# Fitting a helical minibinder to a tetratricopeptide repeat protein

The site on this tetratricopeptide repeat protein, from a Marinimicrobia bacterium, poses a problem of mixed chemistry. Aliphatic side chains and tyrosines lie among lysines, arginines and acids, so a binder must cover nonpolar surface while leaving charged groups with either water or a partner. The binder here is a 72-residue minibinder with three helices.

Target sequence: MSKEINKINELLKIYPQDVVLMISLAQAYFDNKDYQKAVDTSREILQINPDYSVAYRILGRALVKTEELTDAIKTYKKGIVVAGKNGDLQVAKEMTVFLGRLEKN

Starting binder: EREREREIEREIREALRRLRRALQSGNQEEAVALLAELLRLLERYAEVNGEDAEELKRILKRIYDAHFPDNQ

Predicted structure:
């Protein structure tokens, strides 16, 4: 895991702000249970491309793990709209399910 | 041999460019095909640079899984 994160960061020095590589980094942080770095990286992706549907899914999941549930709900609501606009129907459906779980509690 | 290595690297770079387009457009069918092509290219690349090939494979899988989690 740390070797993979190091390699992704090395590649980002060559290809700065490559949002696809940054998705890999955010997901790697999430899988390594470094949820705050997953939050930070996902927000950075959205500053570069606010229409990147997958980033909302990662951010929302990471915010749940950091106990920032109000921000997670807001993130999913916005992500559902963006994903719907982009035609990313599966990503929109997943965030709708995640949002429903949070709002039941 | 160096020419062969450069040819493999060129094929990998082109396939990566197409994968980035497919992922950003949400074209799952094309993204799956391109990932399979990249994995085959990385097996050939591993004969020349196995450590780098393995790292790239893990990165590619993570990119794919982030975009298409239902396939996990």
């Amino acid at each position: 895991m740390s070797k993979e994160i190091n390699k992704i960061n090395e590649l980002l020095k060559i290809y700065p702000q490559d949002v696809v590589l940054m998705i890999s980094l955010a997901q790697a942080y999430f899988d390594n249970k470094d949820y705050q770095k997953a939050v930070d990286t996902s927000r950075e992706i959205l500053q570069i491309n606010p229409d990147y549907s997958v980033a909302y899914r990662i951010l929302g999941r990471a915010l749940v793990k950091t106990e920032e549930l109000t921000d997670a709900i807001k993130t999913y609501k916005k992500g559902i709209v963006v994903a719907g606009k982009n035609g990313d129907l599966q990503v929109a459906k997943e965030m709708t399910v995640f949002l429903g779980r949070l709002e039941k509690n | 041999e160096r020419e062969r290595e450069r040819e493999i690297e060129r094929e990998i770079r082109e396939a990566l460019r197409r994968l980035r387009r497919a992922l950003q457009s949400g074209n799952q069918e094309e993204a799956v095909a391109l990932l399979a092509e990249l994995l085959r290219l990385l097996e050939r690349y591993a004969e020349v640079n196995g450590e780098d090939a393995e790292e790239l494979k893990r990165i590619l899988k993570r990119i794919y899984d982030a975009h298409f989690p239902d396939n996990q």

All structures and outcomes are computed rather than measured, with each effect judged by comparing predicted interfaces. Each variant is made from the best design so far, called the parent.

## Helix 3 and its neighboring loop

In the starting model, the binder's helix 3 supplies most of the contacts, reaching from target Lys3 and Lys7 across to target Arg57. Helix 1 touches target Asp18, Val20 and Tyr52.

The first mutation is binder Ile63 to Asn, and predicted binding worsens sharply. In the parent, this helix 3 isoleucine rests against target Val20 and Ser24, whereas the variant cannot be placed on the target with confidence. Asparagine is similar in size but polar and less suited to a helix, so the position probably needs nonpolar packing.

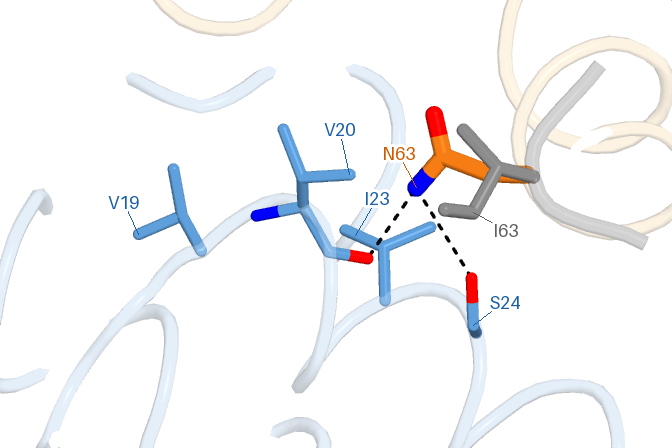
Binder Ile63 to Asn, with the old side chain in gray, the new one in orange, and target Val19, Val20, Ile23 and Ser24 in blue. The close-ups each come from a single predicted structure, whose polar contacts are dashed; the text counts only contacts that most of the models share.

Changing binder Asp52 to Asn and His67 to Ile greatly hurts predicted binding. Asp52, in a loop, forms a salt bridge with target Lys7, while His67, on helix 3, lies against target Ile23 and Val54 and hydrogen bonds to target Tyr52. The variant has no reliable bound arrangement. Asparagine lacks the charge and isoleucine lacks the hydrogen-bonding ring, and either loss could be responsible.

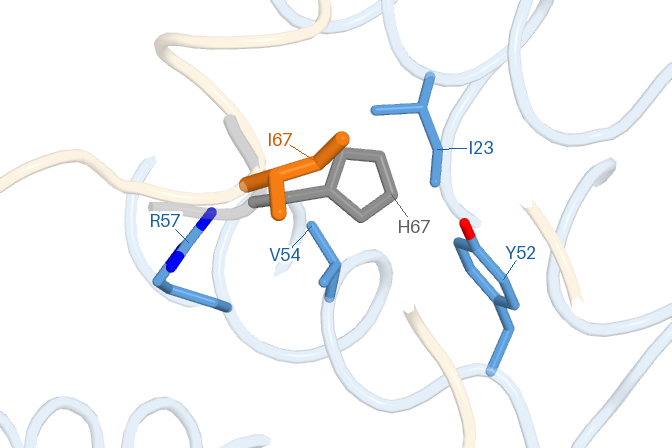
Binder His67 to Ile, with target Ile23, Tyr52, Val54 and Arg57.

As for Glu55 to Asp with Ala66 to Gly, both on helix 3, the binder ends up with worse predicted binding. The parent's Glu55 lies along target Lys3 and Lys7, and Ala66 makes a backbone hydrogen bond to target Arg57. How the variant docks is uncertain. Aspartate has a shorter reach, and both replacements favor helices less, so the pair may loosen helix 3.

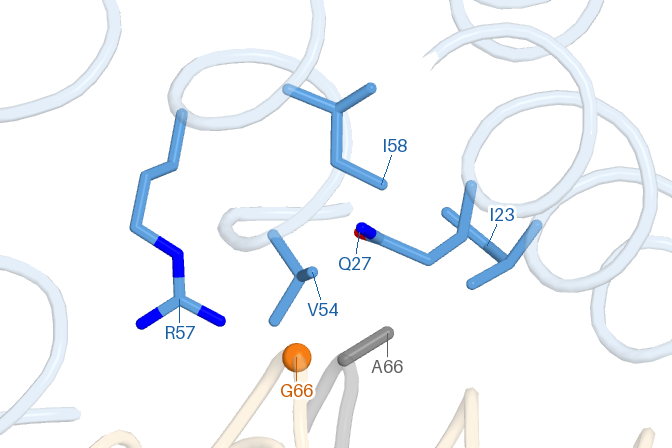
Binder Ala66 to Gly, with target Ile23, Gln27, Val54, Arg57 and Ile58.

## Around target Glu4

The binder with Val32 to Lys and Arg58 to Lys is a stronger predicted hit than the parent. Position 32, on helix 2, has no persistent target contact in either form. On helix 3, Arg58 only grazes target Glu4, whereas Lys58 settles against it, a sensible place for a positive side chain. Binder Glu55 also gains a hydrogen bond to the backbone of target Glu4, and binder His67 gains packing against target Tyr52. Helix 3 may sit more snugly, though neither mutation can be credited alone. Both are carried forward.

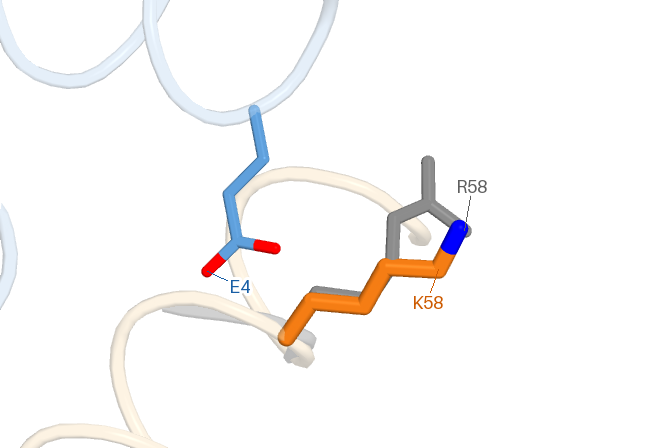
Binder Arg58 to Lys, with target Glu4.

With Gly26 to Asn and Glu55 to Lys, the binder is expected to hold the target about as avidly as the parent. Loop position 26, previously without a stable contact, now hydrogen bonds to the backbone of target Asn86. Lys55 still lies along target Lys3 and Lys7, giving up the backbone hydrogen bond to target Glu4 but also removing a negative charge from beside that acid. Binder Ile59 and Arg62 add contacts with target Ser24 and Asp31, respectively. Gains and losses may cancel, and the parent stays.

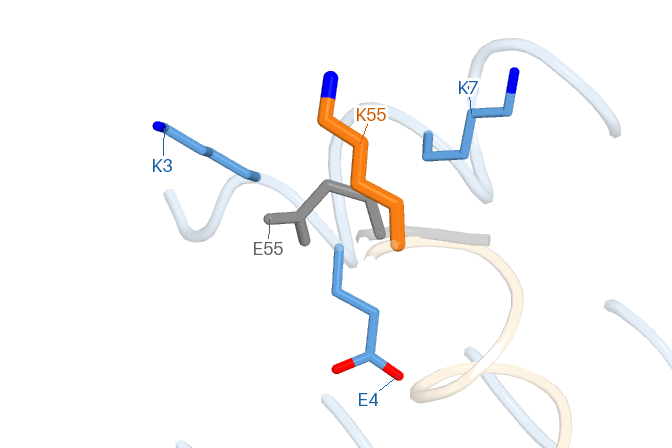
Binder Glu55 to Lys, with target Lys3, Glu4 and Lys7.

For binder Arg62 to Tyr, predicted binding is much higher. The arginine, on helix 3, forms salt bridges with target Glu4 and Asp31 and touches target Met1, Gln27 and Ala28. Tyrosine instead hydrogen bonds to Glu4 and fits against the target's Glu4, Ser24, Gln27, Ala28 and Asp31. A rigid ring with a polar tip seems to cover the small serine and alanine better than a flexible charged chain does.

Helix 1 gains contacts too. Binder Glu9 meets target Ile14 and makes a backbone hydrogen bond to target Tyr15, which binder Ile12 now touches as well. Tyr62 joins the parent.

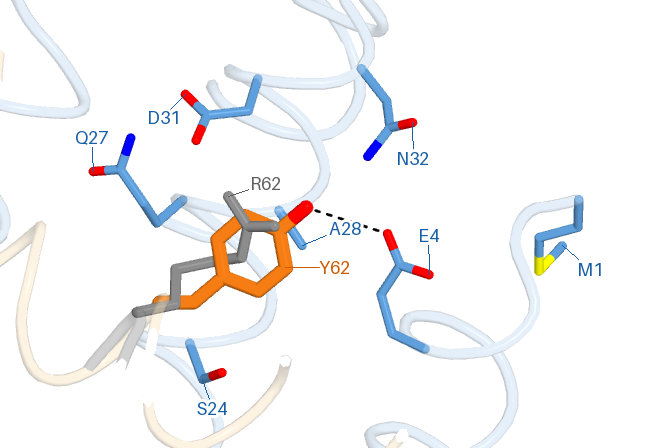
Binder Arg62 to Tyr, with target Met1, Glu4, Ser24, Gln27, Ala28, Asp31 and Asn32.

## The target's Tyr15 loop and nearby lysines

The next mutation is binder Leu16 to Ile, and modelled binding worsens greatly. From helix 1, leucine reaches target Tyr15, Asp18 and Leu21. Isoleucine holds none of these, and the contacts of binder Glu9 and Ile12 with target Ile14 and Tyr15 also vanish. The two side chains are isomers, which points to shape as the cause: branching next to the backbone probably puts bulk where this site cannot use it.

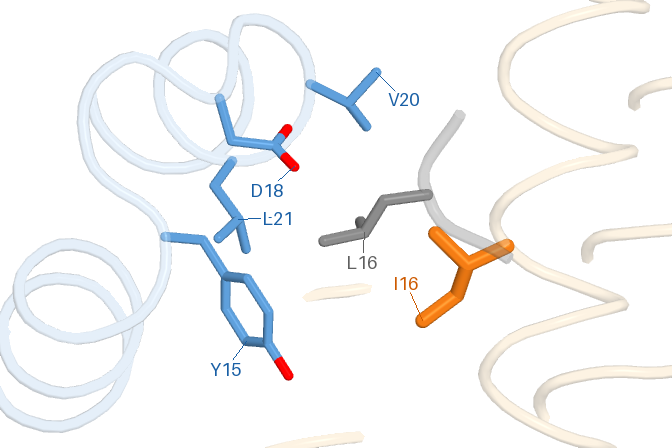
Binder Leu16 to Ile, with target Tyr15, Asp18, Val20 and Leu21.

The combined change of binder Glu55 to Leu and Gln72 to Arg badly hurts predicted binding. Leu55 keeps the contacts with target Lys3, Glu4 and Lys7 and removes the like charge near Glu4, while the binder's terminal position 72 engages the target in neither form. Binder Asp52 gains a salt bridge to target Lys7, but Glu9 and Ile12 on helix 1 lose their hold. That distant loss may matter, since the local contacts do not explain the drop.

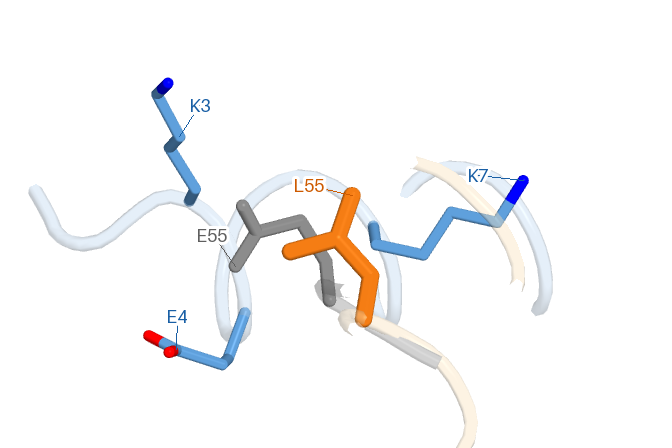
Binder Glu55 to Leu, with target Lys3, Glu4 and Lys7.

With Arg13 to Tyr and Glu51 to Met, the binder ends up far worse in predicted binding. Arg13, on helix 1, leans on target Tyr15, which the new tyrosine hardly reaches. In the binder's loop, methionine avoids Glu51's like-charge pairing with target Glu10 but forfeits its salt bridge to target Lys7. The Glu9 and Ile12 contacts disappear again, and either mutation could be unseating helix 1.

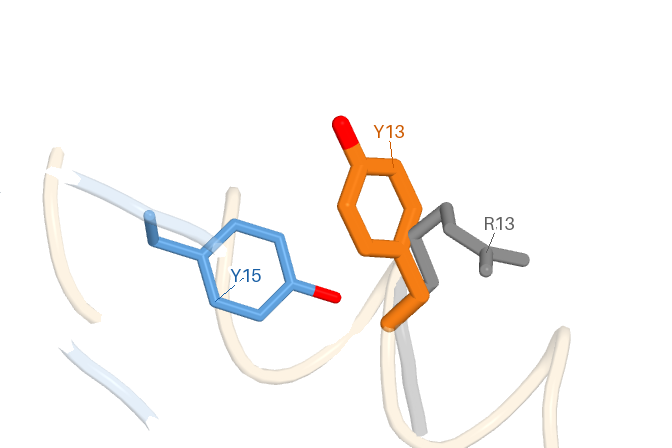
Binder Arg13 to Tyr, with target Tyr15 and the old binder laid onto the new pose.

The binder carrying Glu51 to Asp and Glu55 to Ile is a much weaker predicted hit than the parent. Asp51 keeps the charge yet loses the salt bridge to target Lys7, plausibly because it is too short. Ile55 touches target Lys7 but no longer Lys3 or Glu4. Binder Gln24 picks up target Val19, while binder Glu9 and Ile12 let go once more. The two mutations' effects cannot be separated, and neither is kept.

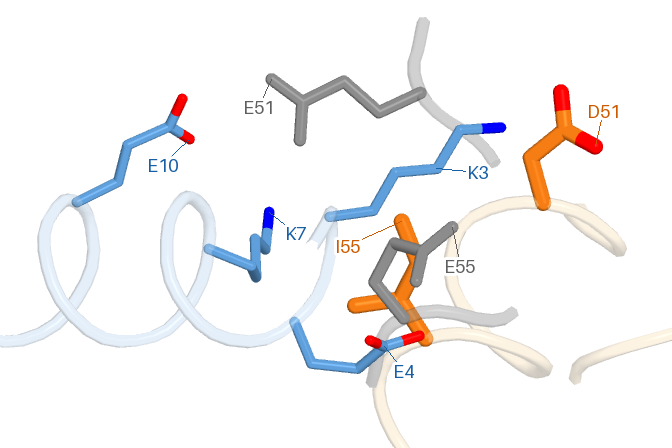
Binder Glu55 to Ile and Glu51 to Asp, with target Lys3, Glu4, Lys7 and Glu10.

## Target Tyr52, its neighbors and the binder's helix 2

The binder with His67 to Gln is expected to bind far less avidly than the parent. Histidine contacts target Ile23 and Val54 while hydrogen bonding to target Tyr52, and with glutamine no dependable complex emerges. Glutamine can form hydrogen bonds and the earlier isoleucine offers nonpolar bulk, yet both variants fare poorly. The site probably prefers a flat ring that supplies packing and polarity together.

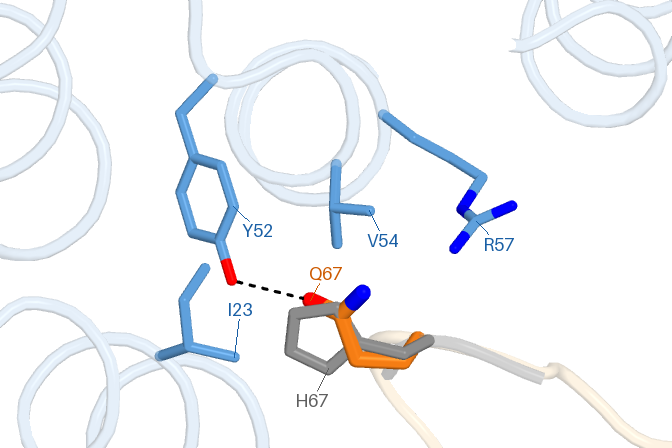
Binder His67 to Gln, with target Ile23, Tyr52, Val54 and Arg57.

For binder Asn49 to Lys, computed binding is higher. Neither side chain on helix 2 makes a lasting target contact, and the variant even loses packing between binder Gln24 and target Tyr52 and between binder Pro69 and target Glu94. The contacts do not account for the gain. Lys49 is carried forward.

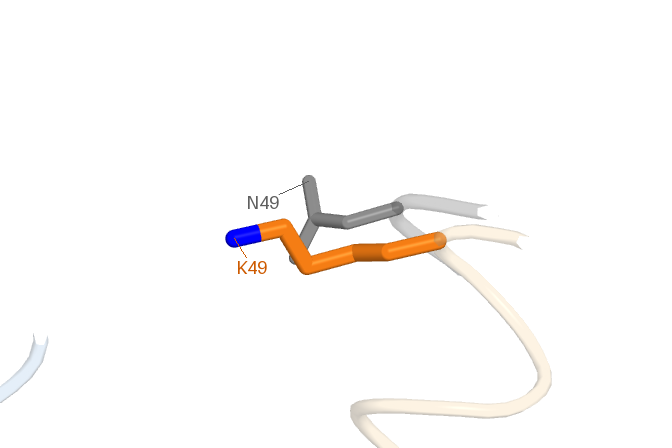
Binder Asn49 to Lys, with no target residue close enough to draw.

Next come binder Arg20 to Glu and Leu56 to Met, and predicted binding improves. Position 20, on helix 1, gives up its salt bridge to target Asp18 but stays against target Val19 and Val20. Met56, on helix 3, touches target Lys7 as leucine does. Elsewhere, binder Leu16 adds target Val20, binder Gln24 regains target Tyr52, and binder Tyr62 hydrogen bonds to target Asn32. These adjustments may outweigh the lost salt bridge, though which mutation drives them is unknown. Both enter the parent.

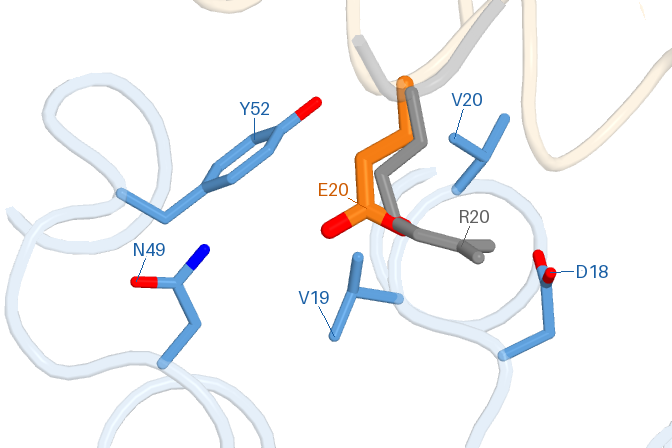
Binder Arg20 to Glu, with target Asp18, Val19, Val20, Asn49 and Tyr52.

The binder's Leu34 to Arg change is roughly neutral for predicted binding. This helix 2 position has no regular target contact before or after, which may be why it tolerates a charge. Target Val20 gains a contact with binder Leu23 and loses one with binder Leu16. The parent is retained.

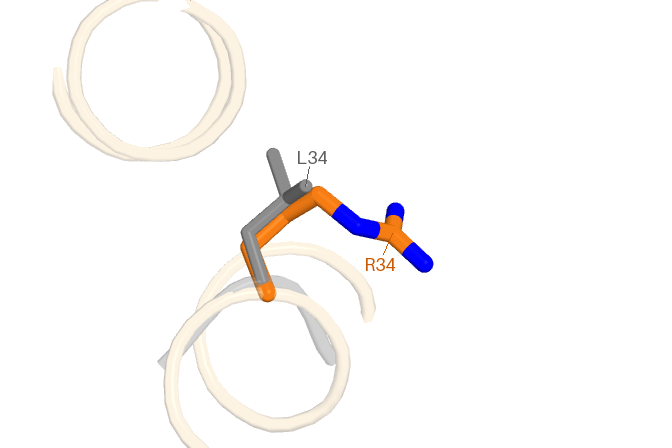
Binder Leu34 to Arg, with no target residue near enough to show.

## Along the target's first two helices

As for Glu55 to Val, the binder is predicted to bind about as well as before. Valine keeps the contacts with target Lys3 and Glu4 and adds target Lys7, while binder Tyr62 loses its hydrogen bonds to target Glu4 and Asn32. This single mutation suggests that position 55 needs no charge in this parent, and it cautions against blaming the earlier leucine and isoleucine variants simply on a missing acid. Glu55 stays.

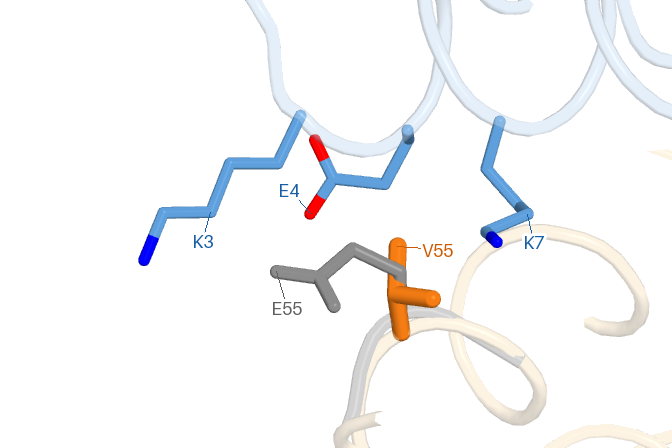
Binder Glu55 to Val, with target Lys3, Glu4 and Lys7.

The binder with Leu16 to Val is a far weaker predicted hit than the parent. Leucine nestles among target Tyr15, Asp18, Val20 and Leu21, whereas valine keeps no consistent contact. Binder Glu9 and Ile12 lose target Tyr15, and binder Leu19 loses target Val20, although binder Met56 gains target Leu11. Like isoleucine, valine branches next to the backbone, supporting the inference that this site needs leucine's forked tip farther out. Leu16 is retained.

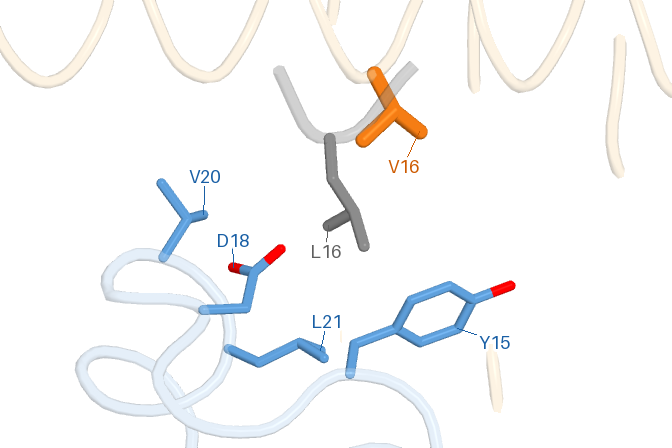
Binder Leu16 to Val, with target Tyr15, Asp18, Val20 and Leu21.

## The whole interface

The best design combines Arg20 to Glu, Val32 to Lys, Asn49 to Lys, Leu56 to Met, Arg58 to Lys and Arg62 to Tyr. Its interface is modelled with confidence, and its predicted binding is far better than that of the starting binder.

Final binder: EREREREIEREIREALRRLERALQSGNQEEAKALLAELLRLLERYAEVKGEDAEEMKKILKYIYDAHFPDNQ

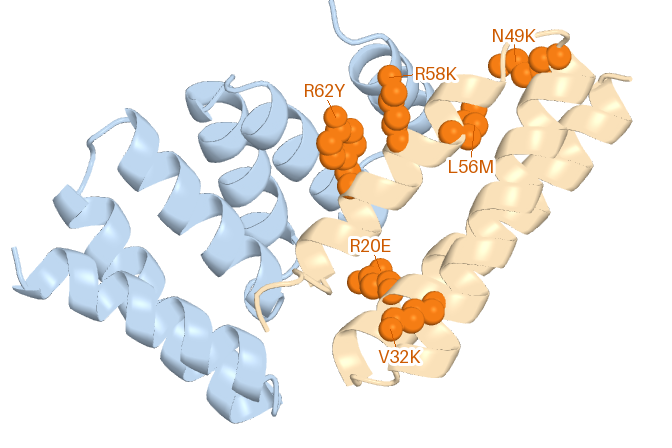
The final complex, with the target in pale blue, the binder in pale orange, and side chains that differ from the start as orange spheres.

The predictions favor a binder that engages this target with both helix 1 and helix 3. On helix 3, they favor tyrosine at 62 over target Ser24, Gln27 and Ala28, nonpolar isoleucine at 63 against target Val20, and histidine at 67 beside target Tyr52. On helix 1, they favor leucine at 16, with Glu9, Ile12 and Arg13 gathered around target Tyr15.

The charged edge is less clear-cut. Binder Glu51 reaching target Lys7, binder Lys58 beside target Glu4 and binder Ala66 near target Arg57 are supported only by paired mutations, while binder position 55 accepts some replacements. The predictions argue against isoleucine or valine at binder position 16, a polar amide at 63, loss of the ring at 67, and changes that draw helix 1 away from target Tyr15.